Mutations in a nanobody modelled against a bacterial BrnT family toxin

The target is a BrnT family toxin from bacteria, with the sequence: MRFEWDERKRLRNIDKHGLDFRDVFMLFEAPHVIVPSRHSGPEPRSLAIGAIEGRIVTTVFTRRGANRRIISLRSARDDERRHYLQLLS

The starting nanobody, numbered sequentially like the target, is: QVQLQESGGGLVQAGGSLRVSCAASGRTLSTHGIAWFRQAPGKEREFLAAMMRKDKELYGDSVRGRFTISRDYAKNSVDLQLDGLRPEDTAVYYCAAVSLYARRISTDLVLYWGQGTQVTVSS

Computed backbone of the complex, before any changes:
């Protein structure tokens, strides 16, 4: 599984959320939940909820062939956190 | 009555890929979640991944980013793409039907099992 992103978005995401897209592989290599995102854009988006270094996080991404393009990485919201904790119970 | 049929297993060299498919009878994919498990010799069945309602995907610890679940509406199947295969992935791979609203996936919550398909990874 390979990842791609806009480098300027990666830097803004660090500034805004304290989370680096370069660490997103940790989420996908551990237990996680994927749900479709309701976006009206031309490219469907998905949410992946998992953990990075003990934090429960959500990444917004699109599928690009074998690649996943990372759009944002943030702390999980309460409903998203619930999905993740239910998977582990 | 629910019937699940696995296919796509076989012999593959390490580093290779396989796609295993779970064909389901009737309306099973609309009324049940579909999970993939595997069982290596002498080990317990372990959860890999599940396809739930509204295309929610669940991934377990053993997958390690190497397996991807998908739904094929044309074939009425739930498939598991197995990439980067290693000898320790050698197992019987089982399809399972679970409650569409299951919050966790474990063997004691499986409603129906498929017959299994053998995946053998040689070095």
């Amino acid at each position: 599984m390979r990842f791609e992103w806009d480098e300027r978005k990666r830097l803004r995401n660090i500034d805004k959320h304290g989370l680096d897209f370069r660490d997103v592989f940790m989420l996908f290599e551990a237990p996680h939940v994927i749900v479709p995102s309701r976006h009206s854009g031309p490219e469907p988006r998905s949410l992946a909820i998992g953990a990075i270094e003990g934090r429960i996080v959500t990444t917004v991404f699109t599928r690009r062939g074998a690649n996943r393009r990372i759009i944002s990485l943030r702390s999980a919201r309460d409903d998203e956190r619930r999905h993740y904790l239910q998977l582990l119970s | 009555q629910v019937q699940l049929q696995e296919s796509g297993g076989g012999l593959v060299q390490a580093g290779g890929s396989l796609r295993v498919s779970c064909a389901a009878s009737g309306r099973t994919l609309s009324t049940h979640g579909i999970a993939w498990f595997r069982q290596a010799p002498g080990k317990e069945r372990e959860f890999l991944a599940a396809m739930m309602r509204k295309d929610k995907e669940l991934y377990g610890d053993s997958v390690r980013g190497r397996f991807t679940i998908s739904r094929d509406y044309a074939k009425n199947s739930v498939d598991l793409q197995l990439d980067g295969l290693r000898p320790e992935d050698t197992a019987v791979y089982y399809c399972a039907a679970v409650s569409l609203y299951a919050r966790r996936i474990s063997t004691d919550l499986v409603l129906y099992w498929g017959q299994g398909t053998q995946v053998t990874v040689s070095s």

All structures and outcomes here come from computation, and no affinity has been measured.

As a result of L100→P, in the nanobody's CDR3, predicted affinity falls sharply from that of the starting design. Neither leucine nor proline makes a steady contact with the target, so the contacts do not explain the loss. Proline restricts the backbone and removes an amide hydrogen, which may disturb the shape of the loop.

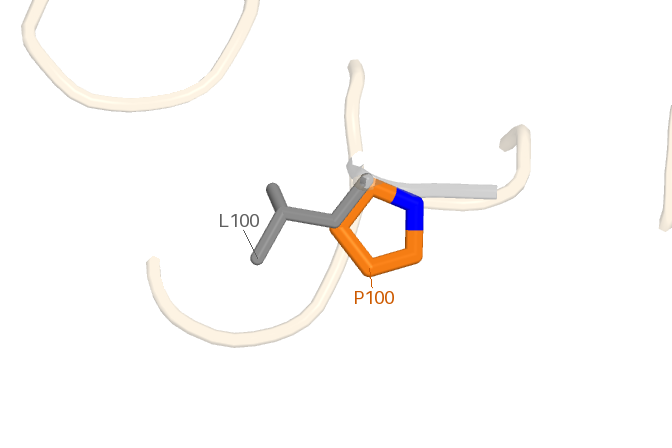
Close-up of L100→P, with no target residue near enough to draw; throughout the close-ups, the old side chain is gray, the new one orange and target residues blue. Each close-up shows one of several predicted models, with close polar atoms joined by dashes; the discussion ignores those that don't recur across predictions.

The L58→S variant shows much poorer predicted binding. L58, in CDR2, rests against the target's V33 on a strand and L87 on a helix, and with serine the model finds no reliable placement for the nanobody. A small polar side chain probably cannot fill the hydrophobic space between those two residues.

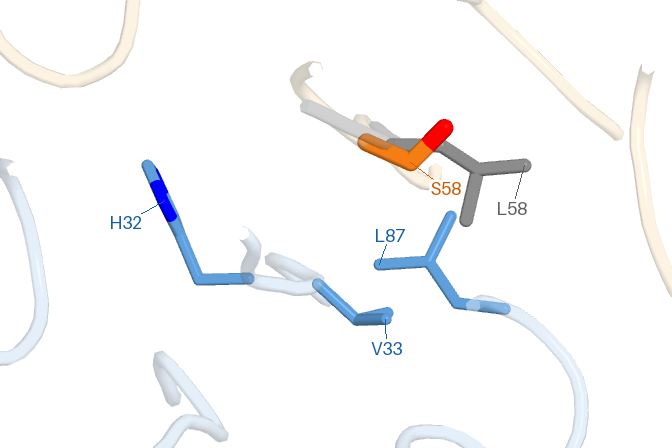
L58→S laid onto the earlier pose, with target residues H32, V33 and L87.

Relative to the running best, K54→N is predicted to bind better. This CDR2 position only grazes the target's P36, both before and after, so the contacts give no reason for the gain. The mutation shortens the side chain and removes a positive charge, though it is unclear whether either matters. N54 is carried forward into the new running best.

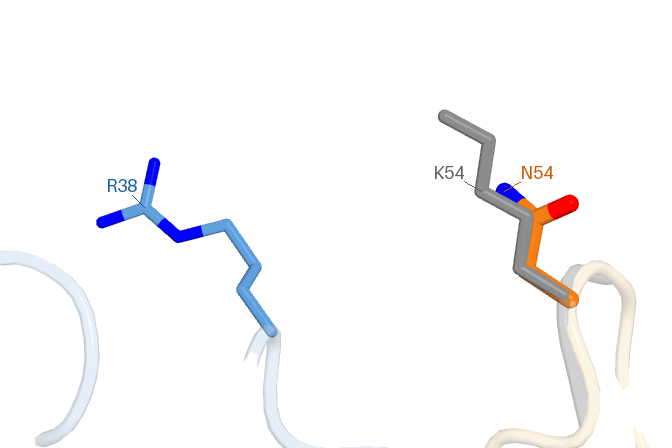
K54→N, with target residue R38.

For Y59→R, the predicted binding verdict is strongly unfavorable. Y59 in CDR2 forms a backbone-to-backbone hydrogen bond with the target's H32, and it lies against both H32 and I34 on that strand. The arginine variant has no dependable pose. Arginine has the same backbone groups to offer, so the likely problem is the exchange of a flat ring for a flexible, charged chain.

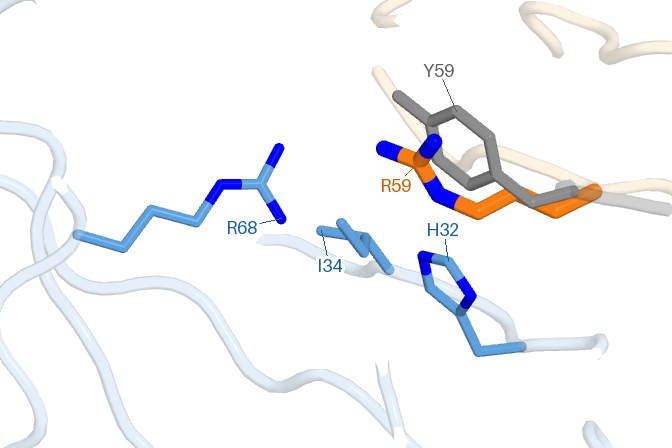
Y59→R superimposed on the earlier pose, with target residues H32, I34 and R68.

With R104→G, predicted binding deteriorates greatly relative to the running best. This CDR3 arginine only brushes the target's Q86, L87 and S89, at and just beyond the end of a helix, yet the glycine variant cannot be placed with confidence. Such light contacts hardly account for so large a loss. The arginine may also support its own loop, which glycine would make more flexible.

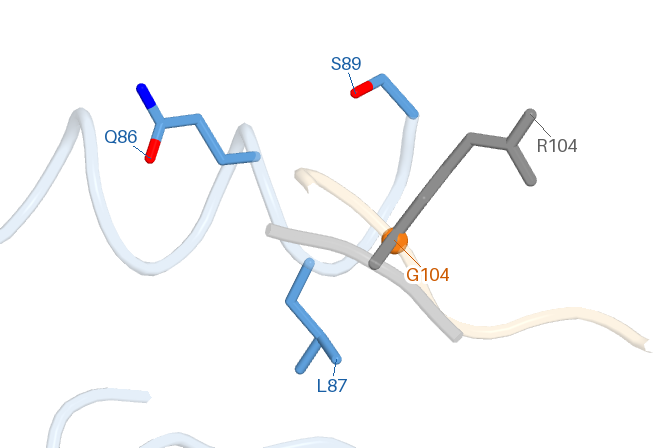
R104→G, with target residues Q86, L87 and S89.

The E57→Y variant is expected to bind far less strongly. E57 in CDR2 makes a backbone-to-backbone hydrogen bond with the target's I34, packs against that residue and forms a salt bridge with the target's R63. With tyrosine, no convincing complex emerges. The loss of the negative charge facing R63 is a plausible cause, although the bulk of the ring could contribute.

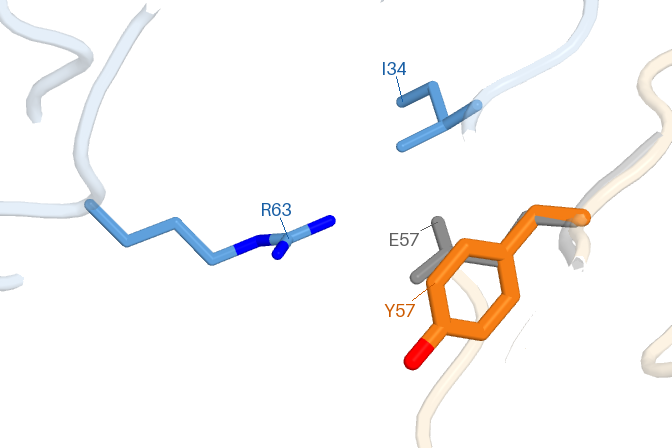
E57→Y overlaid on the earlier pose, with target residues I34 and R63.

As a result of Y59→F, predicted affinity drops steeply. Phenylalanine keeps the ring that lies against the target's H32 and I34 and lacks only the hydroxyl, yet the pose becomes uncertain. This suggests that an aromatic ring alone is not enough. The hydrogen bond seen for Y59 runs through its backbone, so the contacts leave the role of the hydroxyl unexplained.

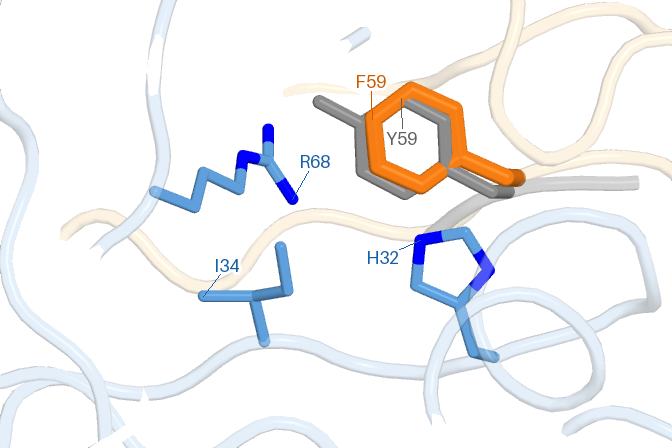
Y59→F laid onto the earlier pose, with target residues H32, I34 and R68.

The E57→M variant shows far poorer binding in the prediction, and the model does not settle on a pose. Methionine is flexible, closer to glutamate in size and in principle able to pack against the target's I34, so bulk is a less likely problem than with tyrosine. Both replacements give up the salt bridge to the target's R63, which points to the acidic group as the feature that matters.

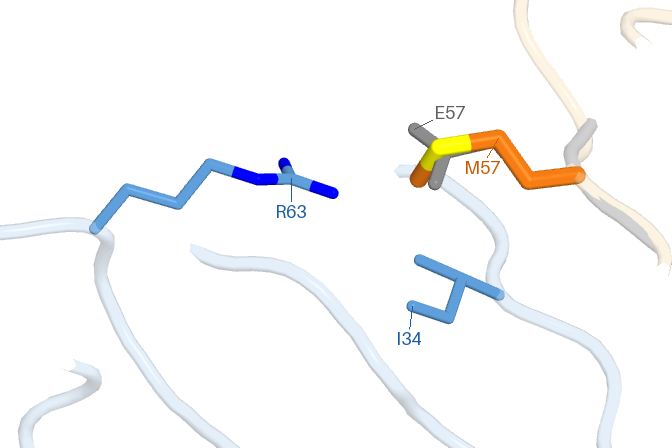
E57→M superimposed on the earlier pose, with target residues I34 and R63.

Relative to the running best, D55→G is predicted to bind much worse. D55 in CDR2 makes only glancing contact with the target's I34 and P36, and glycine does the same, so no lost contact explains the result. The aspartate may help shape the loop leading into nanobody residues 57 to 59, which run along the target strand.

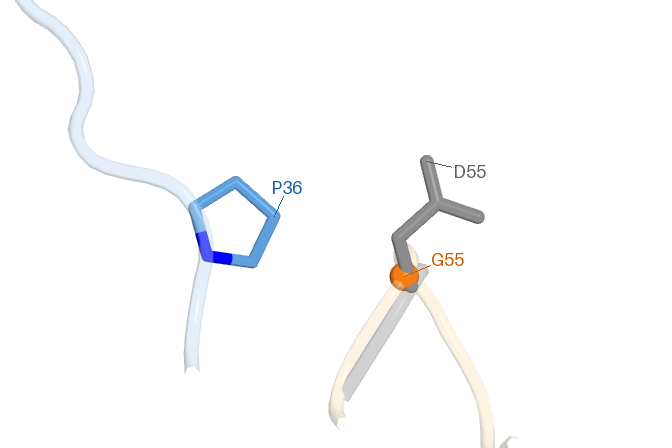
D55→G, with target residue P36.

For R103→K, the computed binding verdict is neutral. Arginine and lysine at this CDR3 position both lean on Q86 in the target's helix. Each is long and positively charged, and in this design either seems able to supply the contact. The running best keeps R103.

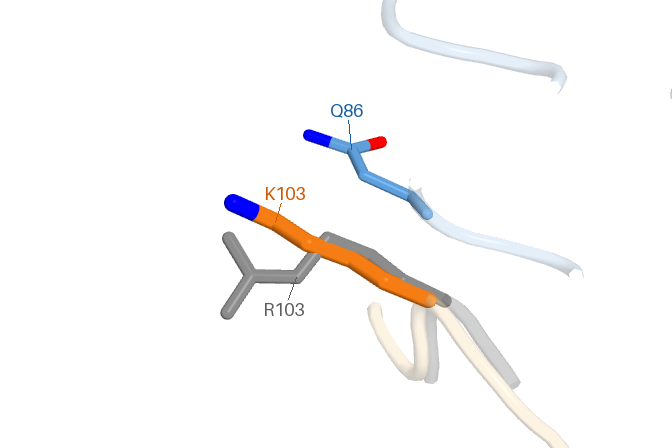
R103→K, with target residue Q86.

With Y59→W, modelled binding deteriorates severely against the running best. Tyrosine's backbone bond to the target's H32 and its packing on H32 and I34 give way to an uncertain pose. Tryptophan is aromatic and can donate a hydrogen bond, but it is wider and holds its polar group in a different place. Taken with arginine and phenylalanine, this suggests that the site needs tyrosine's particular combination of ring and hydroxyl.

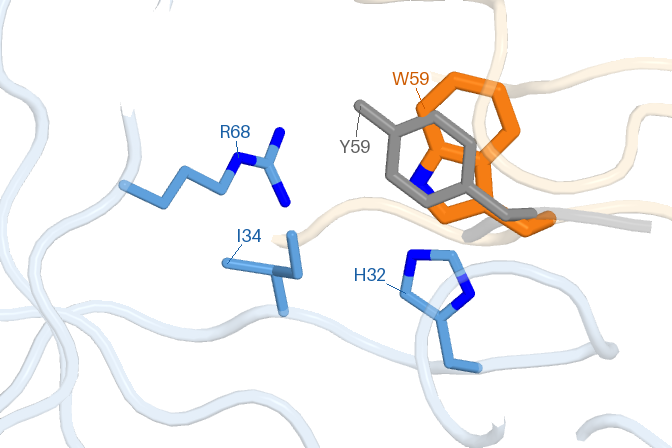
Y59→W overlaid on the earlier pose, with target residues H32, I34 and R68.

The L58→K variant is expected to bind much less strongly. Like serine, lysine leaves the nanobody without a reliable pose. It is long enough to reach the target's V33 and L87, but it is unbranched and brings a charge to a nonpolar spot. The two results together suggest a need for hydrophobic bulk that length alone does not meet.

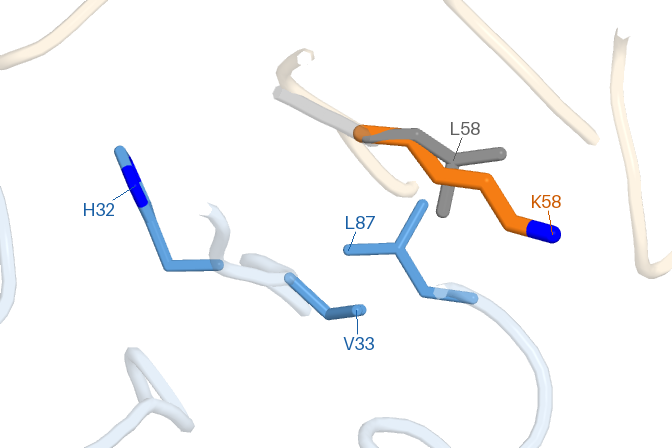
L58→K laid onto the earlier pose, with target residues H32, V33 and L87.

As a result of D55→N, predicted affinity decreases by a large margin. Aspartate's faint contacts with the target's I34 and P36 are followed by no trustworthy pose at all, even though asparagine has nearly the same shape. Glycine and asparagine both remove the carboxylate, so that group may matter for loop structure or for charge balance. The direct contacts cannot tell these possibilities apart.

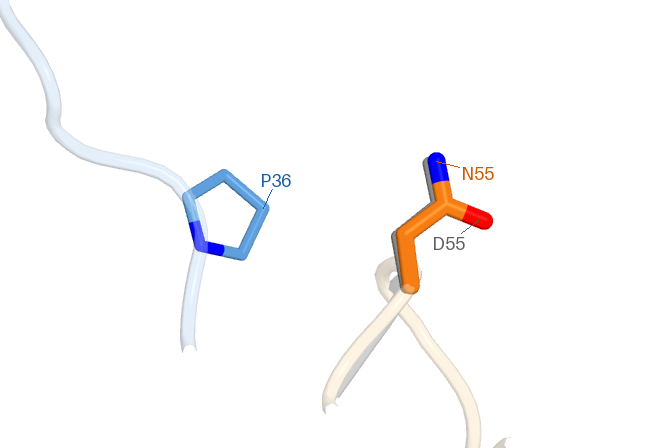
D55→N superimposed on the earlier pose, with target residue P36.

The N54→T variant shows markedly poorer predicted binding. Threonine grazes the target's P36 just as asparagine and the original lysine do, so the contacts again offer no explanation. Threonine is also short and neutral, which means that those properties alone do not secure the earlier gain. Asparagine adopts turn conformations more readily than beta-branched threonine, and may simply suit this part of CDR2.

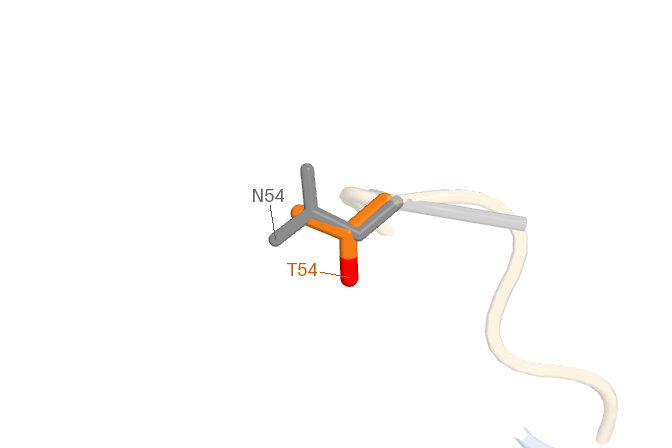
N54→T, with no target residue near enough to draw.

Relative to the running best, K56→I is predicted to bind better. The CDR2 lysine packs against the target's V33, V35 and H83 and hydrogen-bonds to H83. Isoleucine keeps the packing on V35 and H83 but gives up the V33 contact and the hydrogen bond, while the nanobody's R103 gains a hydrogen bond to the target's Q86. A branched hydrophobic side chain probably suits this spot between strand and helix better than a charged one, and the new CDR3 bond may contribute too. I56 joins N54 in the running best.

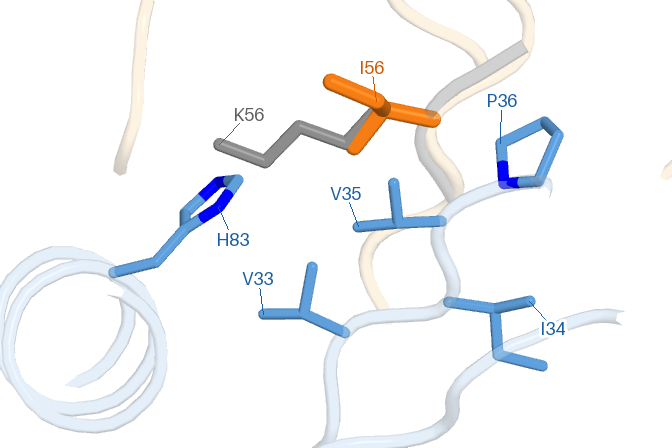
K56→I, with target residues V33, I34, V35, P36 and H83.

For R104→Q, the predicted binding verdict is unfavorable. In the running best, R104 now packs against the target's L87 and S89. Glutamine keeps only S89, and the neighboring R103 loses its hydrogen bond to the target's Q86. Together with the glycine result, this suggests that arginine's reach or charge helps seat CDR3 against the end of the helix. R104 stays.

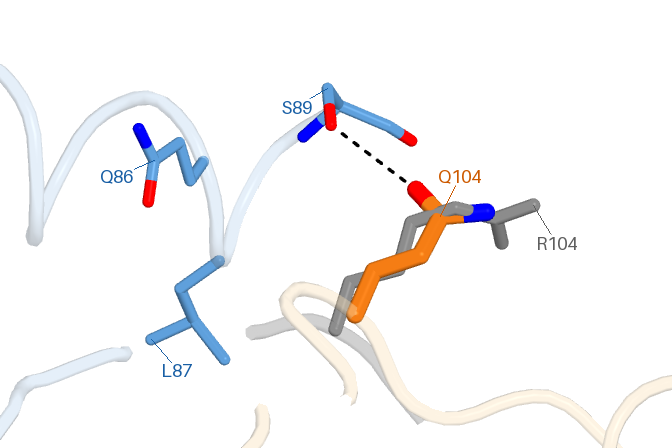
R104→Q, with target residues Q86, L87 and S89.

The best design overall carries K54→N + K56→I. It is predicted to bind far better than the starting nanobody, and its interface is modelled with confidence. Its sequence is: QVQLQESGGGLVQAGGSLRVSCAASGRTLSTHGIAWFRQAPGKEREFLAAMMRNDIELYGDSVRGRFTISRDYAKNSVDLQLDGLRPEDTAVYYCAAVSLYARRISTDLVLYWGQGTQVTVSS

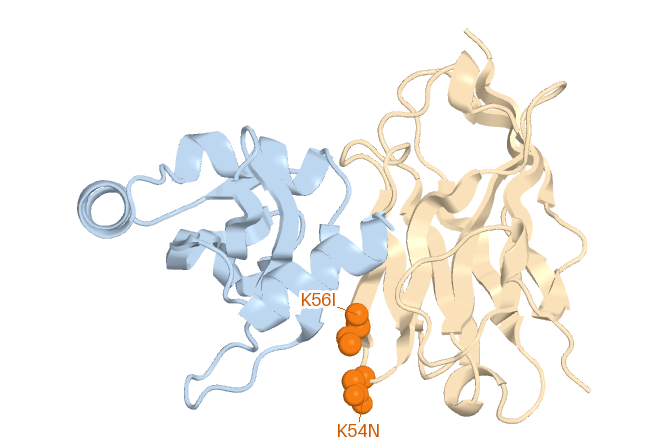
The whole final complex, with the target pale blue, the nanobody pale orange and the changed side chains at positions 54 and 56 as orange spheres.

The predictions favor a binder that lays CDR2 along the target's strand, with backbone hydrogen bonds from E57 to target I34 and from Y59 to target H32. On the nanobody, they favor an acidic side chain at 57 to meet target R63, leucine at 58 against target V33 and L87, tyrosine specifically at 59, and a branched hydrophobic residue such as isoleucine at 56 against target V35 and H83. Framework residue D61 also contacts the target's P31, but its preferences are untested.

At the target's helix, the predictions favor long basic side chains in CDR3. R103 packs against target H83 and Q86 and hydrogen-bonds to Q86, while R104 covers target L87 and S89. Lysine is tolerated at 103, but only on evidence from before I56 and that hydrogen bond appear.

The changes to avoid on the nanobody, by these predictions, are removing the charge at 57, placing polar or charged residues at 58, exchanging Y59 even for another aromatic, and shortening R104. Light contact is no sign that a position is free to vary: N54, D55 and L100 touch the target little or not at all, yet the predictions strongly favor keeping each over the replacements tried.